Student: How does a small helical binder grip a surface where charged side chains and exposed backbone lie among hydrophobic patches? Polar groups that give up water need new partners. The target is an endonuclease from Pithovirus LCPAC404.

Target sequence: MHLPIKEIAVRKEIESAFPNIFIFNEGIIISNGENIYYPDMRAHFKMCVFIIEIDEGQHKGYDMKKEKIRIMKIYEAVEKNIVLLRFNPDEYIEDEEIKNSNMTKRYEVLNNKIKEVIDKIKGGYVFSEWLTEYKLFFDDGSKLENDTSICCSGFSITAKRRCLMKVTKEGEFCYRHKSQSTS

Starting minibinder, 64 residues: MTREEKFRKFQRAVARALVGSAGLSDEKLRKKLKKIYKKFKKIAKNDKELLELMEAYIEFVLEN

Predicted structure:
């Protein structure tokens, strides 16, 4: 069972900062009626749909091909270009270090980006791509500095990412995640 | 239903009407929103605050 406590907290922050703009708890039914997609939050504008996704653990455990297909199906259903903002409330790698900044600072960045997007739309800006994607607090592509350690192959539910417990061989699991190695 | 729940239902009805609506003229969009408003005005009855929220949301949508 996934516990979306951070998602709920972020959603309340956005609703407080931008009251009466975003819809949540409402699915988007695709054209065949068989699948309902639930963006965490969305706002429908004349020329685009602005979607905010709270990506706990950067969704690193997800099948990224399926995730892209999901977004494409949402695009087909709404028949408007999508502006997608992904927000990670968990740890991330920046400048070769693990960062876990406090949520007050993260909310300032988040709210500023949301305001920037809304202000562009109010000013008549047209997002010409079918998908414009922003990612906040995601890994920047750097590697951990001088880290030759081999990490556990398990997924850390608490940190919402691959476990960082050290092991001696690639493919091994730490004592916490031994059960994920069943084969 | 609370005022907040009624307003959220109104927002969702507007959002469903806006699905696939890129390219609607402002006139056609206004007509769609007016029909939804009239339906929800009956539910709002004499709740002046809810009516004001609904009107503000319609203006927000029409402006953006």
């Amino acid at each position: 069972m996934h516990l979306p406590i951070k998602e709920i907290a972020v959603r309340k922050e956005i609703e407080s900062a931008f009251p009466n703009i975003f819809i949540f708890n409402e699915g988007i039914i695709i054209s065949n009626g068989e699948n309902i997609y639930y963006p965490d939050m969305r706002a429908h504008f004349k020329m685009c749909v602005f979607i905010i996704e709270i990506d706990e653990g950067q969704h690193k455990g997800y099948d990224m091909k399926k995730e892209k297909i999901r977004i494409m199906k949402i695009y087909e259903a709404v028949e408007k270009n999508i502006v997608l903002l992904r927000f990670n409330p968990d740890e991330y790698i920046e400048d070769e270090e693990i960062k876990n900044s406090n949520m007050t600072k993260r909310y300032e960045v988040l709210n500023n980006k949301i305001k920037e997007v809304i202000d562009k739309i109010k000013g008549g800006y047209v997002f010409s791509e079918w998908l414009t994607e922003y990612k906040l607090f995601f890994d920047d592509g750097s590697k951990l500095e001088n880290d030759t350690s081999i990490c556990c192959s398990g997924f850390s539910i608490t940190a919402k990412r691959r476990c960082l417990m050290k092991v001696t061989k690639e493919g091994e699991f730490c004592y916490r995640h031994k059960s994920q190695s069943t084969s | 239903m609370t005022r907040e729940e009624k307003f959220r239902k109104f927002q969702r009805a507007v959002a469903r009407a806006l699905v696939g609506s890129a390219g609607l003229s402002d006139e056609k969009l206004r007509k769609k929103l007016k029909k939804i408003y009239k339906k929800f005005k009956k539910i709002a009855k004499n709740d002046k605050e809810l009516l004001e929220l609904m009107e503000a949301y319609i203006e927000f949508v029409l402006e953006n």

Tutor: All structures and binding outcomes here are computed, not measured. Initially, the binder's first helix lies against target Asn20, Ile23, Glu26 and His44. The following loop reaches target Lys80, while the second helix and the chain's end meet target Lys46.

Student: Does Leu18→His with Val19→Thr favour or disfavour binding?

Tutor: It disfavours predicted binding. Binder Leu18, ending the first helix, rests on target His44 and hydrogen-bonds through its backbone to target Lys80; binder Val19 grazes target Ala77 and Val78. The variant has no reliable placement. Added polarity may be costly, but neither substitution is isolated.

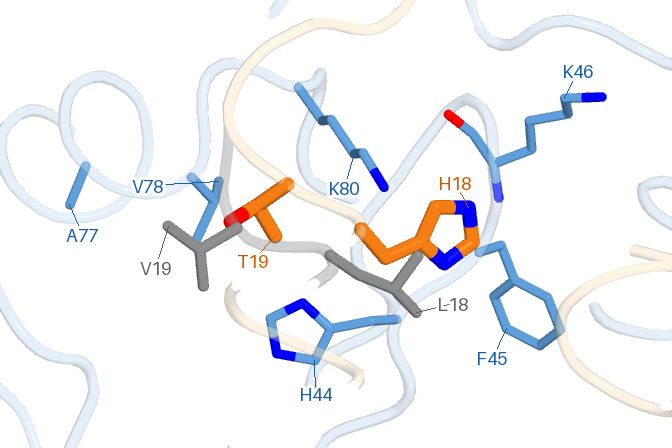
Leu18→His and Val19→Thr, with old side chains gray, new ones orange, and target residues including His44, Val78 and Lys80 blue. The close-ups each come from a single predicted structure, whose polar contacts are dashed; some don't hold up in repeat predictions, and the text doesn't count them.

Student: Is complex formation favoured or disfavoured by Lys28→Glu?

Tutor: Neither; the prediction is about the same. Neither residue makes a lasting target contact from this second-helix position, which probably explains why charge reversal matters little. The starting design remains the running best.

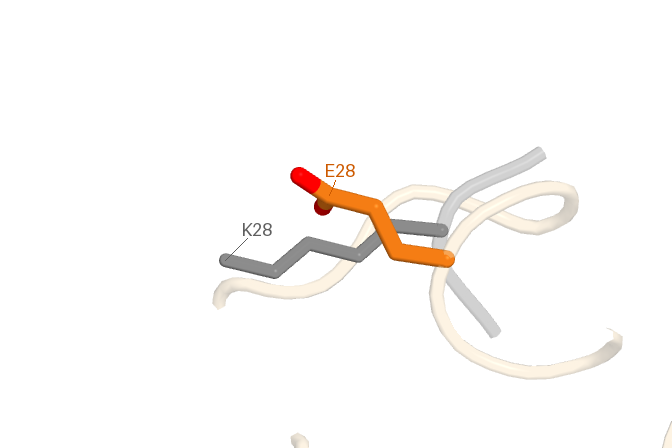
Lys28→Glu, with no target residue near enough to draw.

Student: Can the variant with Phe7→Ser and Gln11→Phe out-bind the running best?

Tutor: No, it is predicted to fall far short. Binder Phe7 leans on target Asn20, while binder Gln11 hydrogen-bonds to that residue's backbone and touches target Ile23. No dependable complex emerges, perhaps because serine offers little packing surface and phenylalanine's ring cannot replace the hydrogen bond.

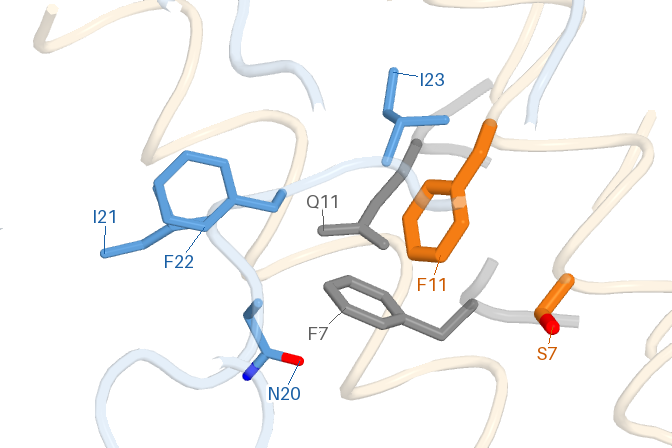
Phe7→Ser and Gln11→Phe beside target Asn20 and Ile23.

Student: Would the Val19→Asn variant be preferred for engaging the target?

Tutor: Yes, it is predicted to bind far better and becomes the running best. Where valine only brushes the surface, asparagine hydrogen-bonds to the backbone of target Ala77 and sits against target Val78. Binder Ser21 and Ala22 also gain hydrogen bonds to the backbone of target Lys46. The amide seems to anchor the loop so its neighbours can pair up too.

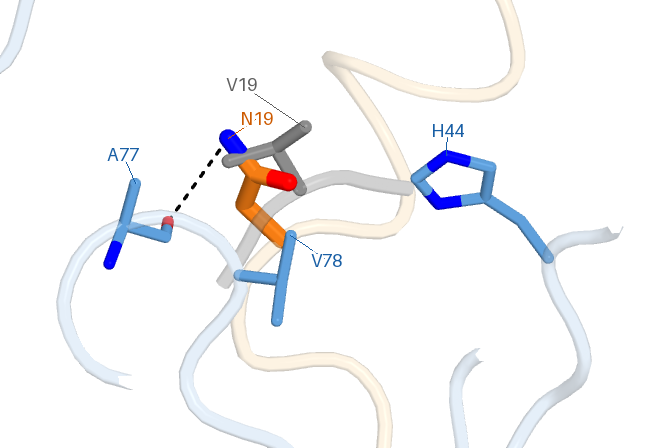
Val19→Asn beside target His44, Ala77 and Val78.

Student: How does Phe7→Tyr with Gly20→Arg affect binding?

Tutor: It strongly disfavours modelled binding. Tyrosine keeps the contact with target Asn20, but arginine loses glycine's backbone hydrogen bond to target Val78. The binder loop's bonds to target Lys46 and Lys80 also disappear. That suggests the loop needs glycine's small size or flexibility, though tyrosine may contribute.

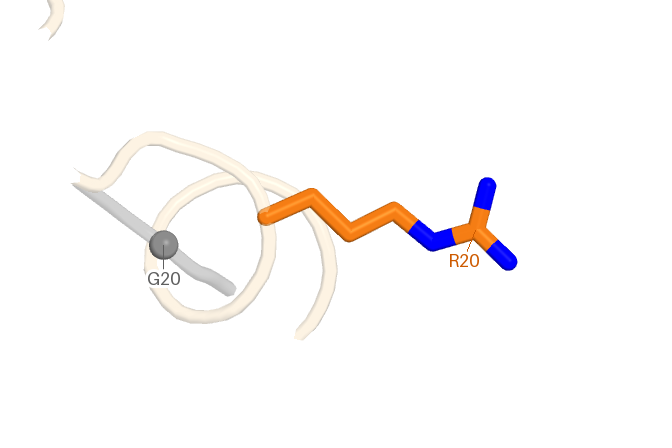
Gly20→Arg, with the old binder overlaid on the new pose and no target residue near enough to draw.

Student: Is complex formation helped or hindered by Phe7→Leu, Ala15→Gly and Asp26→Leu?

Tutor: Greatly hindered, the prediction says. The original residues touch target Asn20, touch target His44 and form a salt bridge with target Lys46, respectively. The variant finds no convincing fit. Glycine may loosen the first helix, and leucine cannot supply aspartate's charge.

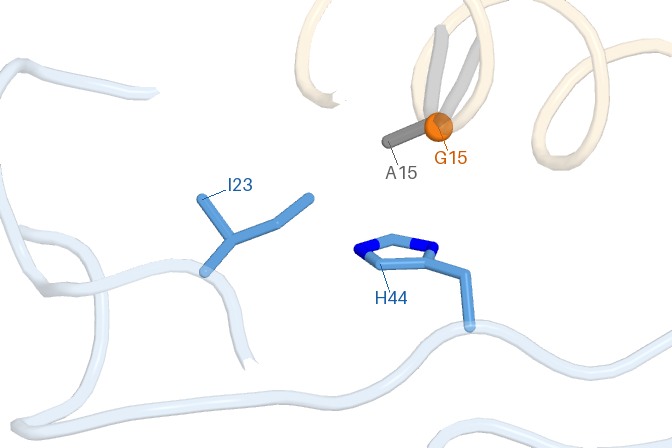
Ala15→Gly, overlaid on the earlier pose, near target Ile23 and His44.

Student: Can a variant with Leu18→Ile, Lys45→Gly and Glu63→Asn out-bind the running best?

Tutor: Yes, it is predicted to, and all three carry forward. Binder Ile18 keeps the backbone bond to target Lys80 but loses contact with target His44 here. Binder loop position 45 has no lasting contact either way, and position 63 stops grazing target Lys46. That lysine gains packing from binder Ser21 but loses its backbone bond to binder Asn64. These contacts do not clearly explain the gain.

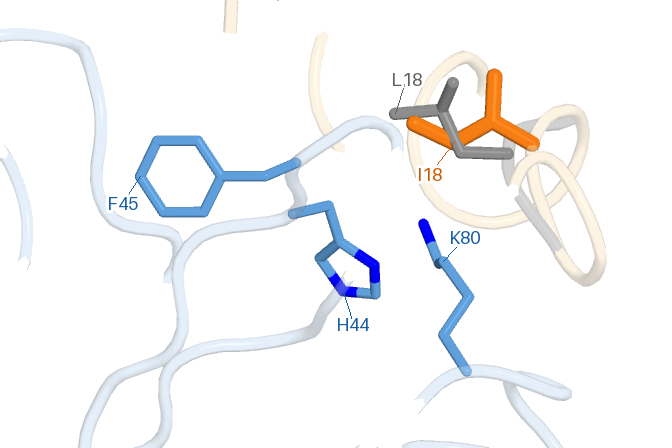
Leu18→Ile beside target His44, Phe45 and Lys80.

Student: Would Phe60→Met with Val61→Tyr be preferred over the running best?

Tutor: No, the running best is expected to bind far better. In the third helix, binder Phe60 nestles against target Ile21 and Phe45, and binder Val61 skims target His44. The variant's placement is uncertain. Methionine may cover that hydrophobic patch less well, or tyrosine may crowd its edge.

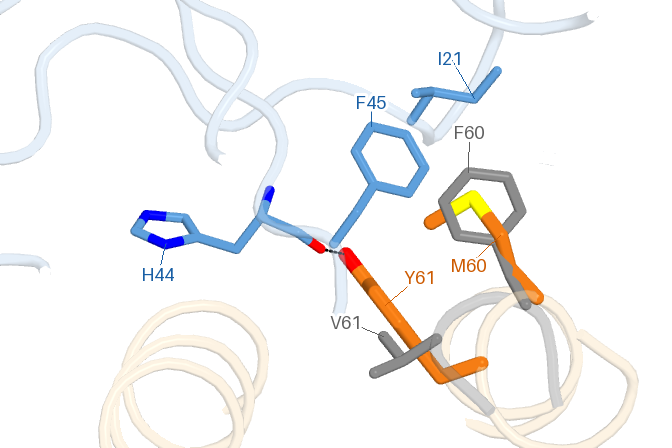
Phe60→Met and Val61→Tyr beside target Ile21, His44 and Phe45.

Student: Does Arg12→Asn with Asn46→Asp favour or disfavour binding?

Tutor: It favours predicted binding, and both join the running best. Binder Arg12 forms a salt bridge with target Glu26. Asparagine still touches that glutamate and adds hydrogen bonds to target Arg42 and the backbone of target Gly27, while binder Lys9 takes over the bridge. Binder Leu62 and Asn64 gain backbone bonds to target Lys46, although binder Ser21 loses its packing there. The shorter amide plausibly suits this polar patch. Binder loop position 46 makes no lasting contact, but an indirect contribution remains possible.

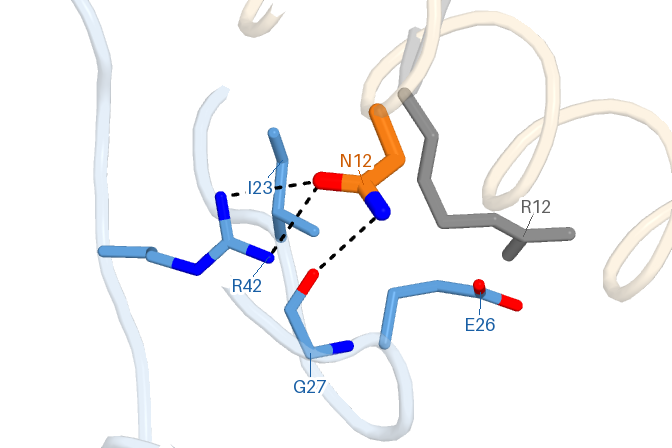
Arg12→Asn beside target Glu26, Gly27 and Arg42.

Student: Is complex formation favoured by Gln11→Leu and Ser21→Leu?

Tutor: It is heavily disfavoured in the prediction. Binder Gln11 hydrogen-bonds to the backbone of target Asn20, and binder Ser21 to target Lys80 and the backbone of target Lys46. Leucine side chains cannot make those bonds, which may be why no clear binding position emerges.

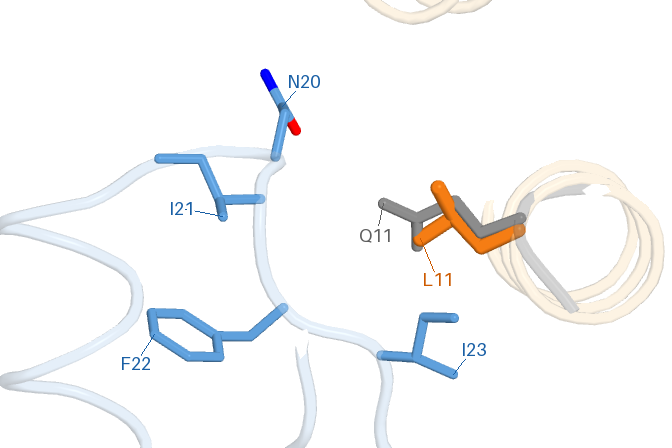
Gln11→Leu, overlaid on the earlier pose, near target Asn20 and Ile23.

Student: Can Arg8→Lys, Gly20→Thr and Ala22→Glu together beat the running best?

Tutor: No, computed binding falls far short. Binder Arg8 pairs with target Glu15 and lies against target Phe24. Binder Gly20 and Ala22 bond backbone to backbone with target Val78 and Lys46. The variant cannot be placed reliably. Lysine keeps the charge but lacks arginine's flat tip, and larger residues may distort the loop.

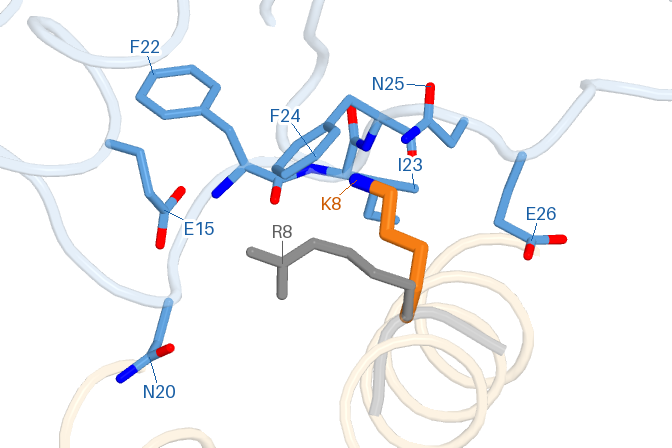
Arg8→Lys, overlaid on the earlier pose, near target Glu15 and Phe24.

Student: Would a variant with Arg8→Thr, Lys9→Arg and Leu53→Phe be preferred?

Tutor: No, the running best has much better predicted binding. Binder Arg8 and Lys9 pair with target Glu15 and Glu26, while Leu53, in the binder's third helix, brushes target Asn20. No trustworthy arrangement emerges. Threonine cannot make a salt bridge, a plausible cause among three changes.

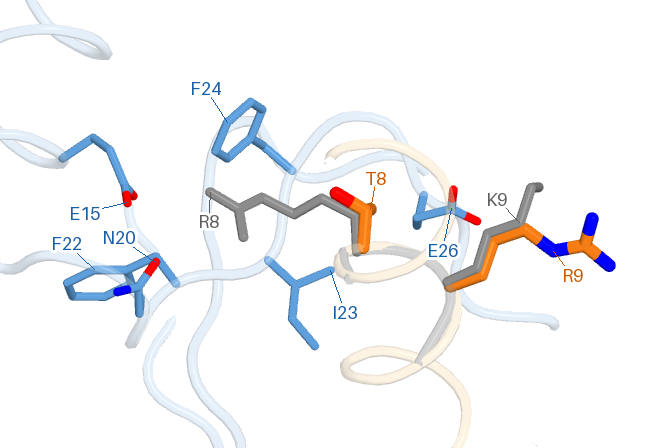
Arg8→Thr and Lys9→Arg, overlaid on the earlier pose, near target Glu15, Phe24 and Glu26.

Student: What do Lys9→Arg, Gln11→Leu and Asn12→Ser do to binding?

Tutor: They sharply disfavour it in the prediction. The original trio makes polar links to target Glu26, Asn20, Gly27 and Arg42; the variant's contacts are uncertain. Arginine preserves charge, but leucine removes an amide, and serine may be too short to replace asparagine.

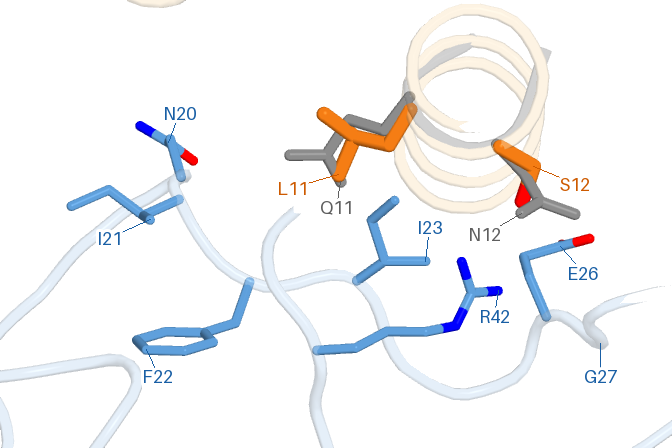
Gln11→Leu and Asn12→Ser, overlaid on the earlier pose, near target Asn20, Gly27 and Arg42.

Student: Is complex formation favoured or disfavoured by Arg8→Ser, Ala15→Gly and Asn63→Glu?

Tutor: Strongly disfavoured, as modelled, with no settled placement. Serine lacks the charge and reach that engage target Glu15 and Phe24, and glycine removes the methyl against target His44. Binder Asn63 only grazes target Lys46, and earlier running bests carry glutamate there, so the other two seem likelier causes.

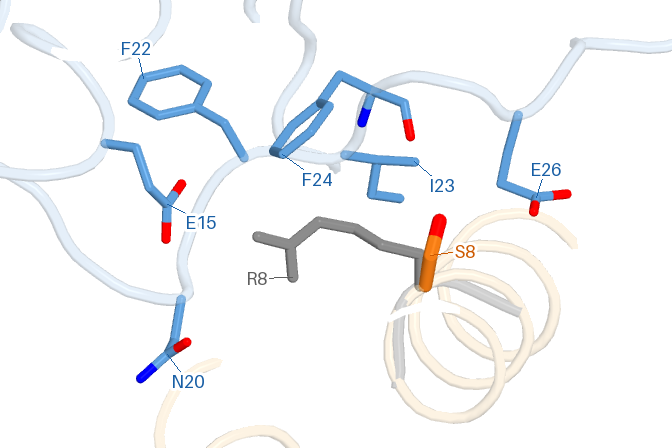
Arg8→Ser, overlaid on the earlier pose, near target Glu15 and Phe24.

Student: Can the Leu29→Gly variant out-bind the running best?

Tutor: No, its predicted binding is far weaker. Binder Leu29 rests against target Lys46, and with glycine no convincing complex appears. Lysine has a long hydrocarbon stem that leucine can cover. Glycine offers no such surface and may also destabilise the second helix.

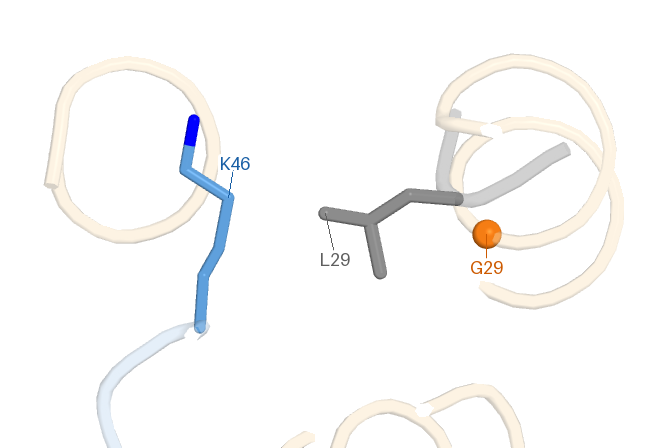
Leu29→Gly, overlaid on the earlier pose, near target Lys46.

Student: Would Arg8→Phe, Asn12→Glu and Gly20→Phe be preferred for engaging the target?

Tutor: No, the running best is computed to bind far better. Its links from these positions to target Glu15, Gly27, Arg42 and Val78 give way to an uncertain placement. Removing a positive charge and adding a negative one near target Glu15 and Glu26 probably hurts, as may a bulky ring in the loop.

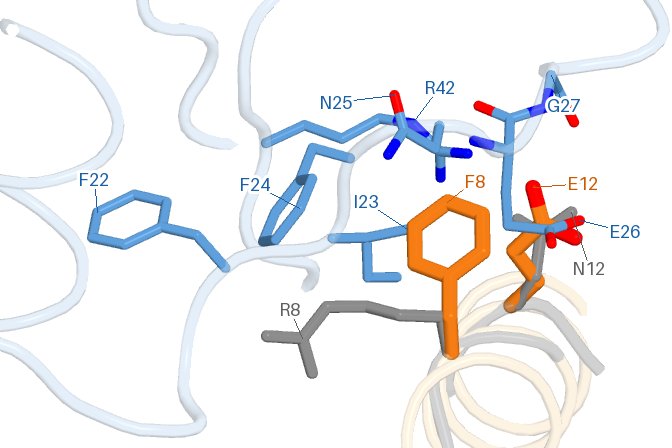
Arg8→Phe and Asn12→Glu, overlaid on the earlier pose, near target Phe24, Glu26 and Arg42.

Student: Does Leu29→Gln with Asn64→Ile favour or disfavour binding?

Tutor: It greatly disfavours predicted binding. Glutamine still touches target Lys46. At the binder's end, isoleucine keeps contact with target Phe45 and Lys122 and adds target Ile121, but binder positions 62 and 64 both lose backbone bonds to target Lys46. Extra hydrophobic contact apparently fails to compensate, though either substitution could be responsible.

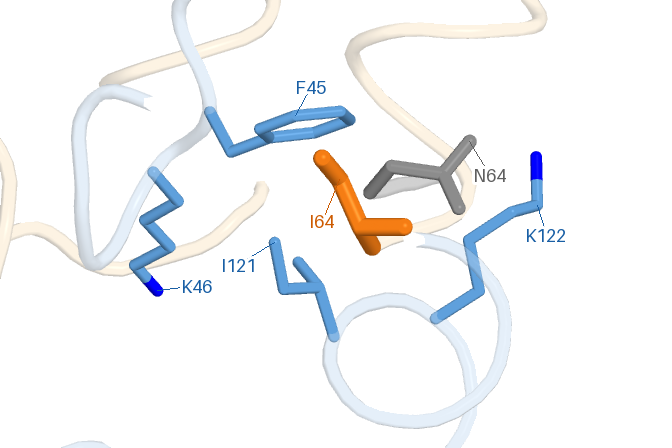
Asn64→Ile beside target Phe45, Lys46, Ile121 and Lys122.

Student: Is complex formation helped or hindered by Arg8→Gln and Leu62→Ile?

Tutor: Severely hindered, by prediction, and no dependable fit emerges. Neutral glutamine cannot keep the salt bridge to target Glu15. Binder Leu62 bonds to target Lys46 through its backbone, which isoleucine's branching might shift.

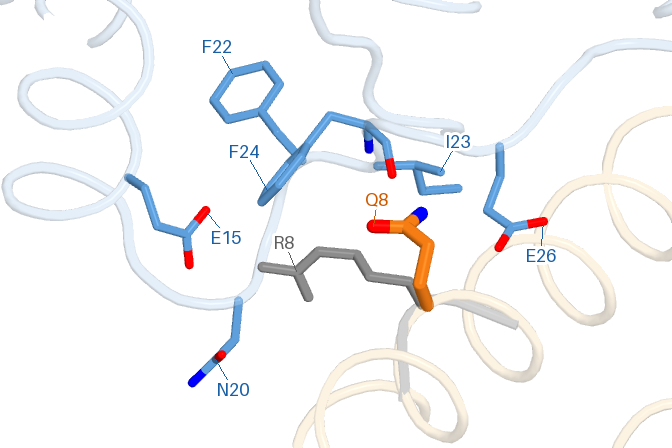
Arg8→Gln, overlaid on the earlier pose, near target Glu15 and Phe24.

Student: Which design is best overall?

Tutor: The one carrying Arg12→Asn, Leu18→Ile, Val19→Asn, Lys45→Gly, Asn46→Asp and Glu63→Asn. It is predicted to bind far better than the start, with a confidently modelled interface.

Final sequence: MTREEKFRKFQNAVARAINGSAGLSDEKLRKKLKKIYKKFKKIAGDDKELLELMEAYIEFVLNN

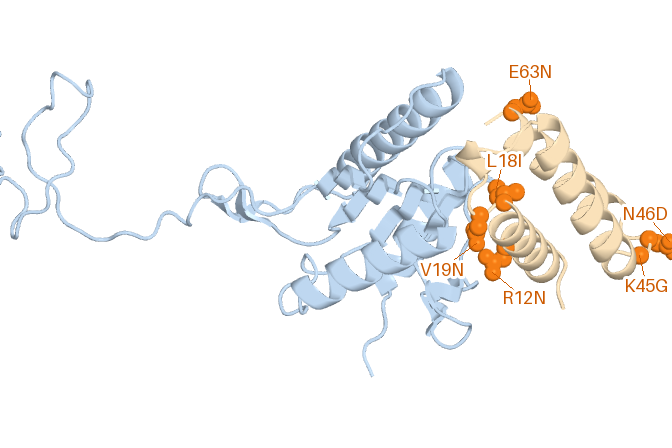
The final complex, with the target pale blue, the binder pale orange and side chains that differ from the start as orange spheres.

Student: So what does this target want from a binder?

Tutor: The predictions favour hydrogen bonds to its exposed backbone. The clearest case is binder Asn19, followed by a compact Gly20, Ser21 and Ala22, together engaging target Ala77, Val78 and Lys46.

Along the binder's first helix, they favour positive Arg8 and Lys9 opposite target Glu15 and Glu26, amides at positions 11 and 12, and nonpolar Ala15 and Ile18, both touching target His44 in the final design. Binder Phe60 covers target Ile21 and Phe45. Target Lys46 is held by the binder's aliphatic Leu29, acidic Asp26 and backbone at positions 62 and 64.

They argue against glycine at binder position 29 and, less certainly because those substitutions come in groups, against replacing Arg8, enlarging positions 20 to 22, or trading hydrogen-bonding side chains for hydrophobic ones.